Tuning an antibody against an archaeal PPC domain protein

The target was a PPC domain-containing protein from Archaea. The site spanned an acidic helix, neighboring strands and loops, and a stretch near the C-terminus.

Target sequence: MEYIVSDKDVFVRLDPGEEIHESIRSLSDEGIESAIITSGIGRIHDAEVAYLDAEGVYQKTKYSGPVELLSTQGNLCPGPDGPFTHIHIVMSDDDMNVLGGHLFSATVTVTAEIHLRILADGVKPNMMCRVAGDGAFVKLELRRD

Starting antibody Fv: VH: QVQLQESGPGLVKPSETLSLTCTVSGFIVSQKVWHWVRQAPGKGLEWLGVINLLRDTYYNTPFTSRLTISVDTSKNQFSLKLSSVTAADTAVYYCARLNTRRGTHWGQGTLVTVSS VL: EIVLTQSPDFQSVTPKEKVTITCRASQSAGKMLHWYQQKPDQSPKLLIKHVSTLVSGIPSRFSGSGSGTDFTLTINSLEAEDAATYYCQQSFSSIMTFGQGTKLEIK

Computed backbone of the complex, before any changes:
């Protein structure tokens, strides 16, 4: 993974074999604790996406072969176990069928090129965090001063 | 290949300011996160503070009034200043990059003695 | 501030025995807890990251476990080269802390 920071913009290039969630969470080692994922494109494999059903259970589907990554959106913020990423993707198969969902995992095949906007104020507490709930859904908490 | 090298006076008088510089090779100093850690003789590791690529600083609580960490992009260096030192500030001082994905990079350490 | 307290402070151990070192946090450190080894006159070396992930090149006799406030470093079948001081460190807070250290000696 390579990245550059310009003011509050973070440009990330993920390389083959890197996983999207783990890679973005690792930005916390560089002091990037709260950010919005605004775009991401590339080619990925083993994409596992889901939706949350009426019982609060994630219904997962895995796409083994390479697909085009068309959109990556979400956020990074502190969570109960450390940095937490909540990401939804849009992708297309080789027949140009478009699909997507709540991202559980995806591995880079060729590249992933992702932009983030930093939201942290360096001298203020984080205004966003993830809080464990009773189910599989991990709630975003917004703090007000 | 990344190398970190501490430099500065080995002896500092009580009540004066301890000043150290870490020279970085292999990275652009403004694009990474840098830490200072110290170890008093025969004692454990003590984290002092960090400067991130946004120039935000976080200091260990006992040092918030005395510690300054800064970056000099023209020299590819980052620095430590610790004011109003006493004998309790005698330690080996390390500059470091603490990164869980890429591992850690530490300087060799430099002993600073606070004495009359 | 998250205070890390290790136990024991010191242990003398026979080669090939199992060693267990504990680290307790004063408040939750999540899974952002790491283990370092320091030999005399050397800089610290990262052994285990994020509680249980072994760093590349570190022998498999080292392992870690725990979460939240209670963490453990285990050395299975101690080798003579493992004589060192071991530190836990948390990166959950923006203000990082180290434990006080555990010194291991070989009998």
């Amino acid at each position: 993974m390579e990245y550059i920071v310009s003011d509050k913009d973070v440009f990330v290039r993920l390389d083959p074999g890197e996983e999207i969630h783990e890679s973005i969470r690792s930005l916390s080692d560089e002091g990037i604790e709260s950010a919005i994922i605004t775009s991401g494109i590339g080619r990925i494999h083993d994409a596992e996406v889901a939706y949350l059903d009426a019982e609060g259970v994630y219904q997962k589907t895995k796409y083994s072969g390479p697909v085009e990554l068309l959109s990556t959106q979400g956020n990074l913020c502190p969570g109960p176990d450390g940095p937490f990423t909540h990401i939804h993707i849009v992708m297309s198969d080789d027949d140009m069928n478009v699909l997507g969902g709540h991202l559980f995992s995806a591995t880079v095949t060729v590249t992933a090129e992702i932009h983030l906007r930093i939201l942290a104020d360096g001298v203020k507490p984080n205004m966003m965090c993830r809080v464990a709930g009773d189910g599989a859904f991990v709630k975003l908490e917004l703090r007000r001063d | 290949q990344v190398q970190l090298q501490e430099s500065g006076p080995g002896l500092v008088k009580p009540s004066e300011t301890l000043s150290l510089t870490c020279t970085v090779s292999g990275f652009i100093v403004s694009q990474k996160v840098w830490h200072w850690v110290r170890q008093a003789p025969g004692k454990g590791l003590e984290w002092l503070g960090v400067i991130n690529l946004l120039r935000d600083t976080y200091y260990n609580t006992p040092f918030t009034s005395r510690l300054t960490i800064s970056v000099d992009t023209s020299k590819n260096q980052f620095s430590l200043k610790l004011s109003s030192v006493t004998a309790a500030d005698t330690a080996v001082y390390y500059c470091a990059r603490l990164n869980t994905r890429r591992g850690t990079h530490w300087g060799q350490g430099t002993l600073v003695t606070v004495s009359s | 501030e998250i205070v890390l307290t290790q136990s024991p402070d010191f242990q003398s151990v026979t080669p090939k025995e199992k060693v267990t070192i504990t680290c307790r946090a004063s408040q939750s450190a999540g899974k952002m807890l790491h283990w370092y080894q320091q030999k005399p006159d050397q800089s610290p070396k990262l052994l285990i990251k994020h509680v249980s992930t072994l760093v590349s090149g570190i022998p498999s006799r080292f392992s870690g476990s725990g979460s939240g406030t209670d963490f453990t470093l285990t050395i299975n079948s101690l080798e003579a080269e493992d004589a060192a001081t071991y530190y836990c460190q948390q990166s959950f807070s923006s203000i990082m802390t180290f434990g006080q250290g555990t010194k291991l000696e070989i009998k």

Heavy- and light-chain residues carry the prefixes H: and L:, target residues carry none, and numbering runs sequentially along each chain. All structures and outcomes here were computed, and none was tested experimentally. Each design was built on, and compared with, the best so far, called the template.

The first design was L:K31->N/L:F92->N. The lysine had made a backbone hydrogen bond with D81, and the phenylalanine had rested against G82. The binder bearing both was predicted to fall far short of the template. No reliable pose emerged, so contacts could not explain why.

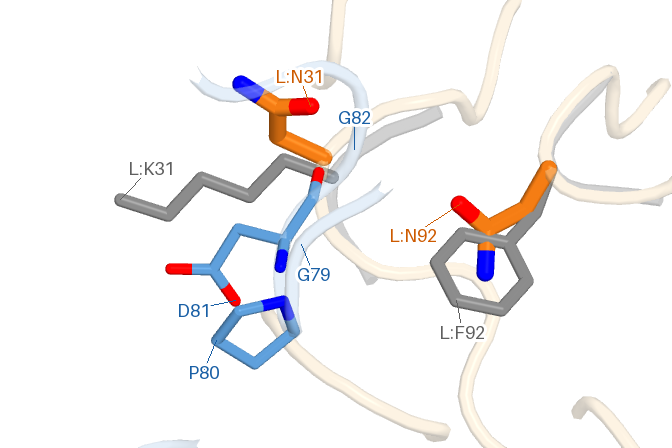
L:K31->N/L:F92->N overlaid on the earlier pose near P80, D81 and G82, with old side chains gray, new ones orange and target residues blue. Dashes in these pictures mark polar contacts in a single prediction; the text counts only contacts that most of the models share.

In H:Q31->I/L:M32->L, the glutamine had hydrogen-bonded to the V5 backbone, and the methionine had covered G82 and P83. Relative to the template, the pair was predicted to strongly disfavor complex formation. Its placement was uncertain, leaving the cause open.

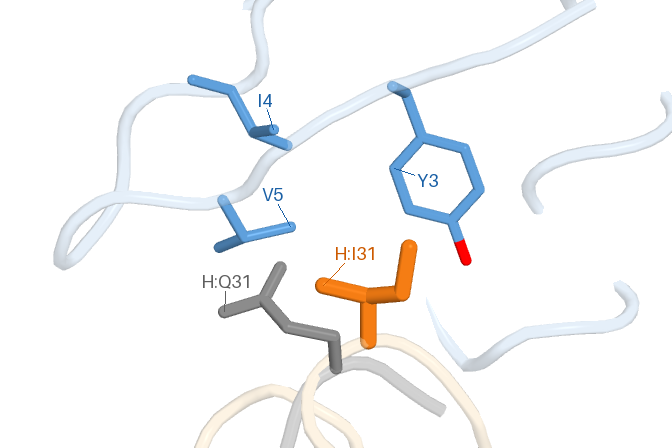
H:Q31->I beside target residues Y3, I4 and V5.

H:R101->Q/L:K31->H replaced an arginine lying against S26 and the lysine at D81. The prediction flagged a large affinity loss. The new contacts were unresolved, though giving up positive charge may have been costly against this acidic surface.

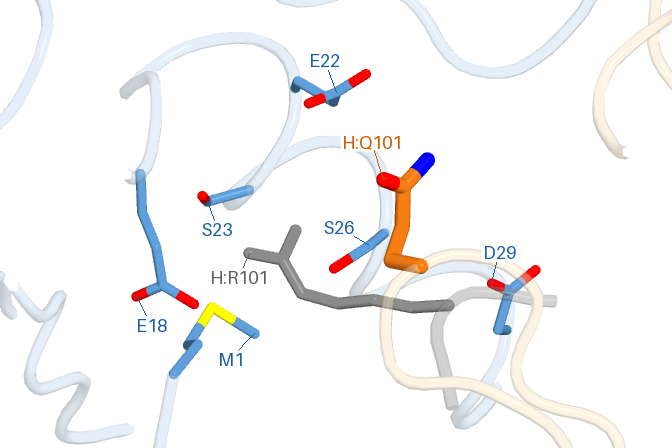
H:R101->Q near target residues E22, S26 and D29.

In H:L54->H/H:T100->S, the leucine had leaned on I118, while the threonine had only grazed D29. What the pair did to modelled binding was weaken it greatly. There was no dependable structure, but polar histidine may have been a poor partner for isoleucine.

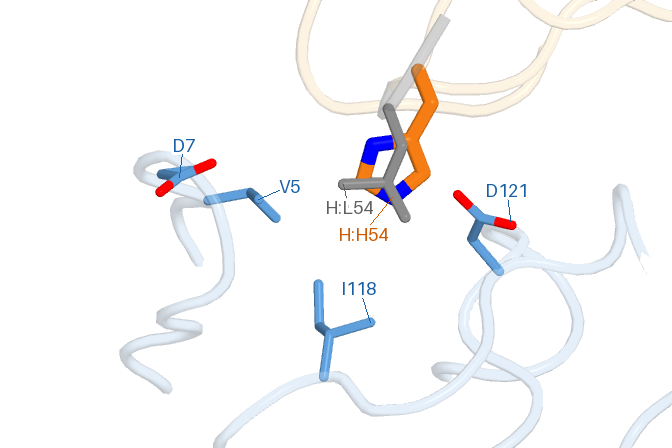
H:L54->H near target residues V5, I118 and D121.

H:R101->S/L:F92->W shortened the side chain at S26 and enlarged the ring at G82. The computed verdict was that it seemed to hurt binding badly. Without a trustworthy pose, neither substitution could be singled out.

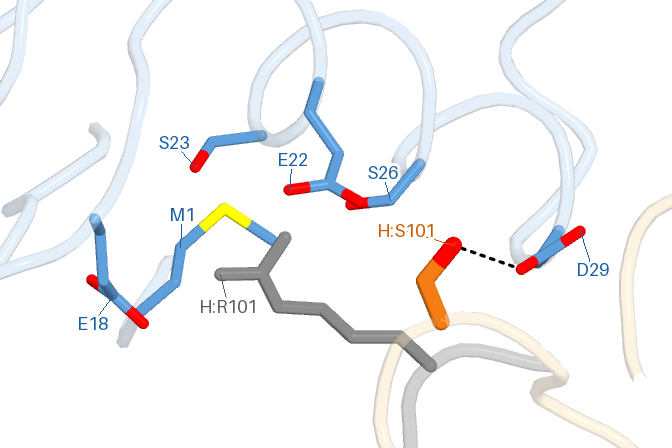
H:R101->S near target residues E22, S26 and D29.

L:S28->Y/L:K31->N changed a serine at the fringe of P80 and the lysine against D81. The substitutions sharply reduced predicted affinity, and the geometry was unsettled. Every design replacing L:K31 had fared poorly, hinting that lysine suited the acidic D81, although it was never changed alone.

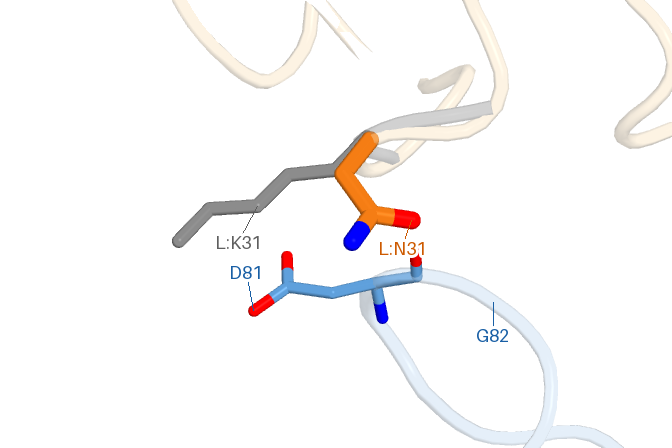
L:K31->N overlaid on the earlier pose beside target residues D81 and G82.

In H:R101->Y/L:S94->R, the arginine had touched S26 and the serine had hydrogen-bonded to E33. This binder outperformed the template in the prediction and took its place. The tyrosine lay across R25, S26, D29 and P83, and its backbone bonded to D29, while L:R94 formed a salt bridge with E33. Broader coverage of the helix and better charge pairing could both have contributed.

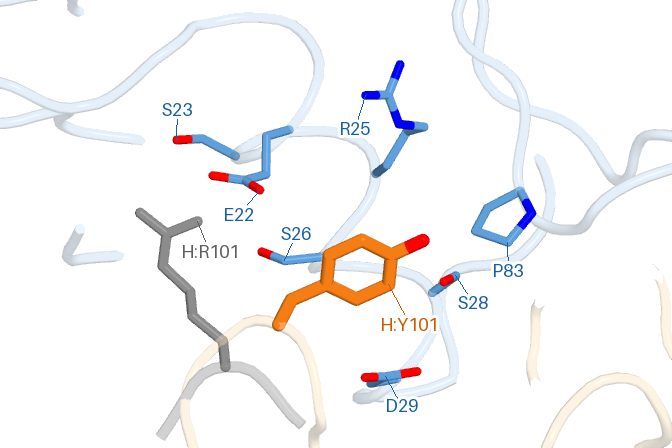
H:R101->Y with target residues R25, S26, D29 and P83.

H:V33->A trimmed a valine that sat against D29 and E30 and bonded to E30 through its backbone. Relative to the template, it strongly favored modelled complex formation, and it was carried forward. Alanine kept the E30 contacts, H:L53 gained a backbone bond with E30, and H:N52 and H:D56 settled against G31 and G122. The smaller side chain probably let the neighboring loop sit closer, outweighing the loss of the bond between H:Q31 and V5.

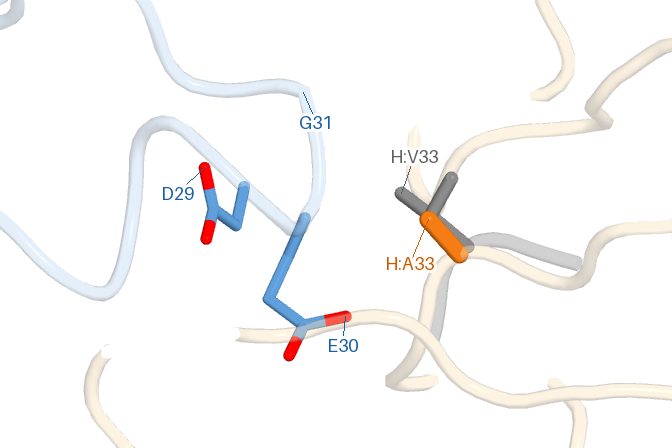
H:V33->A beside target residues D29, E30 and G31.

In H:L53->V/H:D56->R, the leucine had contacted E30 and I32, and the aspartate had touched G122 and V123 near the like-charged D121. The prediction flagged little change in affinity, so the template stayed. Valine preserved the backbone bond with E30. Arginine removed the charge conflict but touched only V123, and L:R94 lost its bond to K124, so gains and losses may have cancelled.

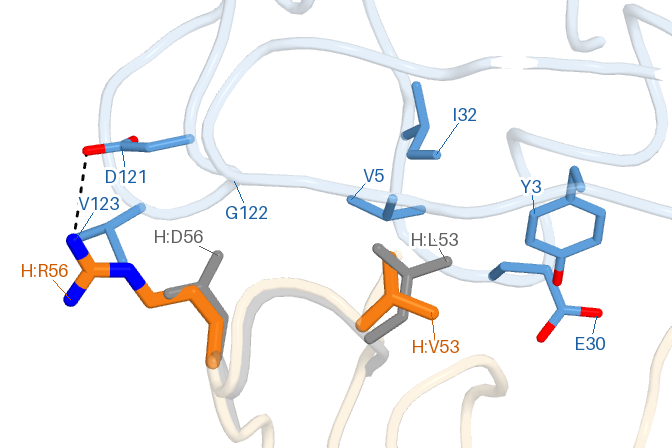
H:L53->V/H:D56->R with target residues V5, E30, I32, D121 and V123.

L:G30->H/L:R94->Y replaced a glycine skimming P80 and D81, and the arginine that paired with E33 and bonded to the G122 and K124 backbones. The effect on predicted binding was to weaken it severely. Histidine bonded to P80 and tyrosine to E33, but the salt bridge disappeared, as did the backbone bond between L:K31 and D81. The new contacts apparently could not make up for those losses.

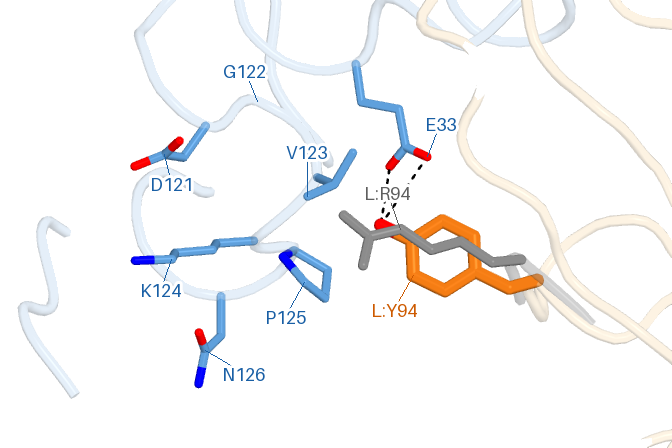
L:R94->Y among target residues E33, G122, K124 and P125.

H:A33->H/H:L98->Y enlarged the alanine against E30 and a leucine that brushed D29. The model's verdict was that this seemed to hurt binding greatly. Histidine added a bond to the D29 backbone and tyrosine stayed peripheral, while H:K32, H:D56 and H:N99 lost contacts. Bulk at position H:33 plausibly disturbed the fit, consistent with alanine's advantage over valine.

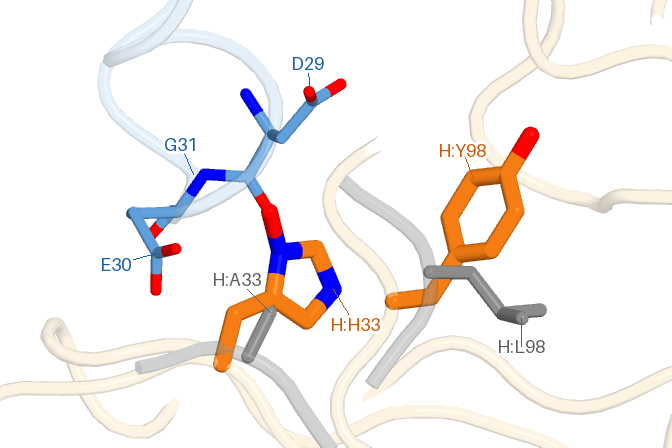
H:A33->H/H:L98->Y near target residues D29, E30 and G31.

In L:G30->A/L:M32->I, the glycine had scarcely reached P80 and D81, whereas the methionine had rested on G82 and P83. The substitutions greatly reduced computed affinity. Alanine met D81, but isoleucine only grazed that residue, and L:K31 lost its backbone bond. Given the earlier leucine design, methionine's flexible, unbranched chain may have fitted here better than branched ones.

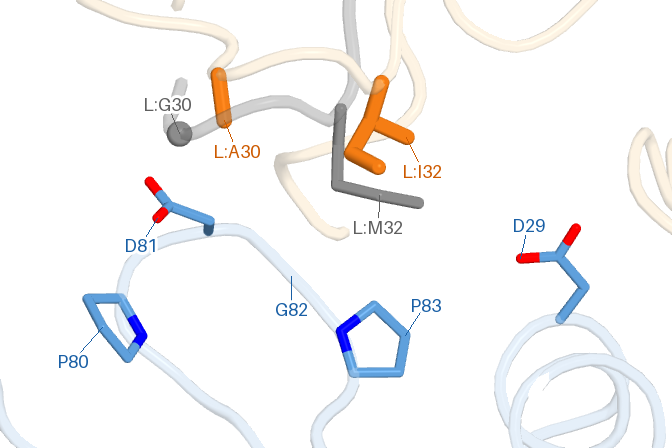
L:G30->A/L:M32->I beside target residues P80, D81, G82 and P83.

H:L98->H/L:R94->E changed the leucine at the edge of D29 and the arginine paired with E33. The resulting binder was predicted to underperform the template. Histidine remained marginal, while glutamate put a negative charge beside E33. Trading attraction for repulsion was the likeliest cause.

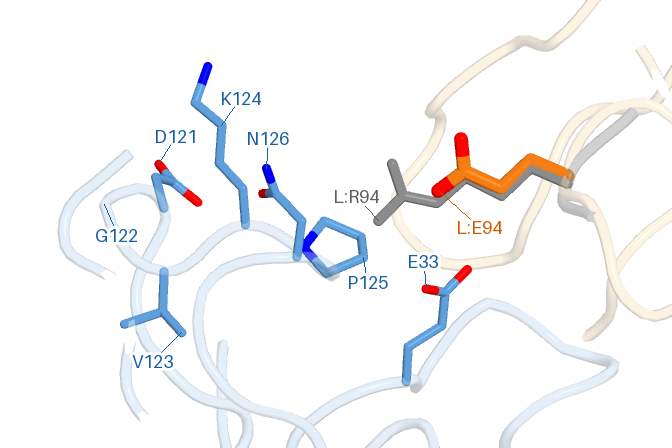
L:R94->E near target residues E33, G122 and K124.

In H:D56->N/L:M96->W, the aspartate had bonded to the G122 backbone close to D121, and the methionine had made no lasting contact. Relative to the template, the pair was predicted to favor complex formation, and it became the new template. Asparagine bonded to the D121 backbone, tryptophan reached D29, and H:Y101 extended to E22. Relief of repulsion, better filling of the interface, or both could explain the gain.

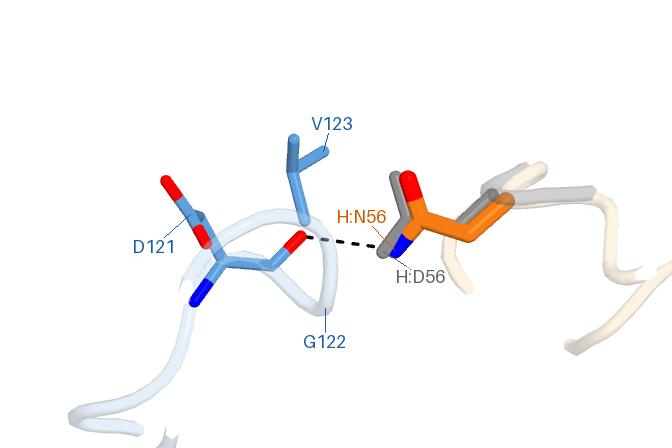
H:D56->N beside target residues D121, G122 and V123.

H:N52->R/H:Y101->S replaced an asparagine against G31 and the tyrosine spanning E22, R25, S26 and D29. The prediction flagged an affinity loss. Arginine gained a salt bridge with E33, but serine touched only S26, and L:W96 lost D29. Uncovering the helix probably cost more than the new bridge supplied.

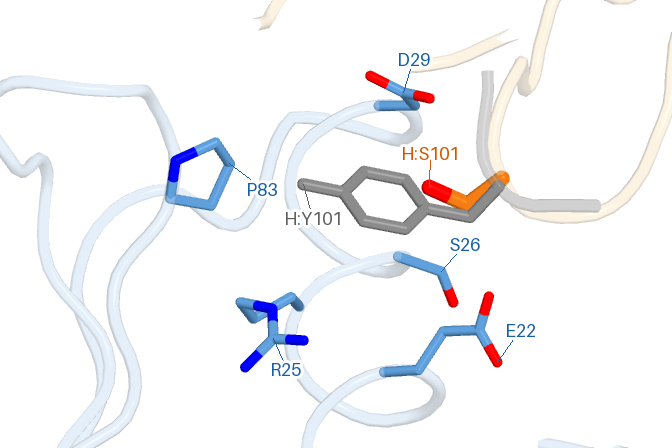
H:Y101->S with target residues E22, R25, S26 and D29.

H:Y58->H/H:Y101->H exchanged the tyrosine bonded to the G122 backbone and the one covering the helix. What this did to modelled binding was weaken it. H:H58 kept its bond, while H:H101 bonded to E22 and touched R25 and S26 but no longer D29. The smaller ring may have covered too little of the helix.

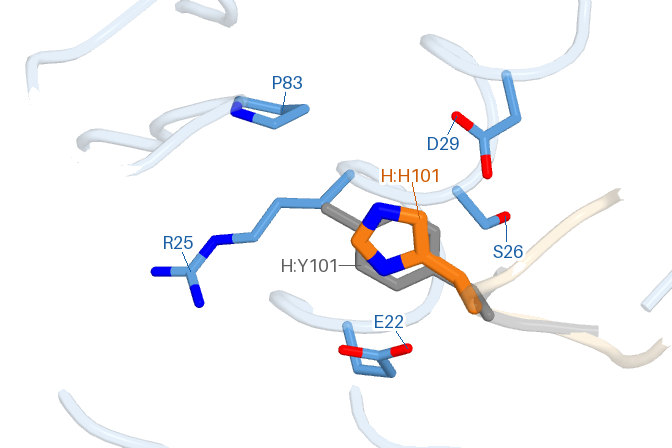
H:Y101->H with target residues E22, R25, S26 and D29.

The best design in the series carried H:V33->A/H:D56->N/H:R101->Y/L:S94->R/L:M96->W. It ranked far above the start, with a confidently predicted interface.

Final sequence: VH: QVQLQESGPGLVKPSETLSLTCTVSGFIVSQKAWHWVRQAPGKGLEWLGVINLLRNTYYNTPFTSRLTISVDTSKNQFSLKLSSVTAADTAVYYCARLNTYRGTHWGQGTLVTVSS VL: EIVLTQSPDFQSVTPKEKVTITCRASQSAGKMLHWYQQKPDQSPKLLIKHVSTLVSGIPSRFSGSGSGTDFTLTINSLEAEDAATYYCQQSFSRIWTFGQGTKLEIK

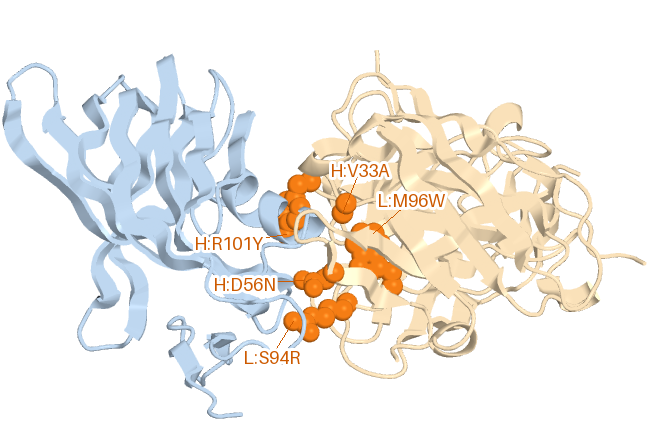
The final complex, with the target pale blue, the binder pale orange and side chains that differ from the start as orange spheres.

The predictions favored a binder centered on the acidic helix. E30 took a salt bridge from H:R97, a hydrogen bond from H:N99 and backbone bonds from H:A33 and H:L53. A small side chain at H:33 was the only preference isolated by a single substitution. Paired substitutions pointed to a broad aromatic ring at H:101, tryptophan at L:96 against D29, arginine at L:94 for E33, and a neutral hydrogen-bonding side chain at H:56 near D121.

The predictions also favored keeping lysine at L:31, methionine at L:32 and phenylalanine at L:92 against the stretch from P80 to P83 and, more tentatively, leucine at H:54. They argued against bulk at H:33, smaller side chains at H:101, branching at L:32 and losing the positive charge at L:94. An added hydrogen bond or salt bridge was often not enough when the surrounding fit suffered.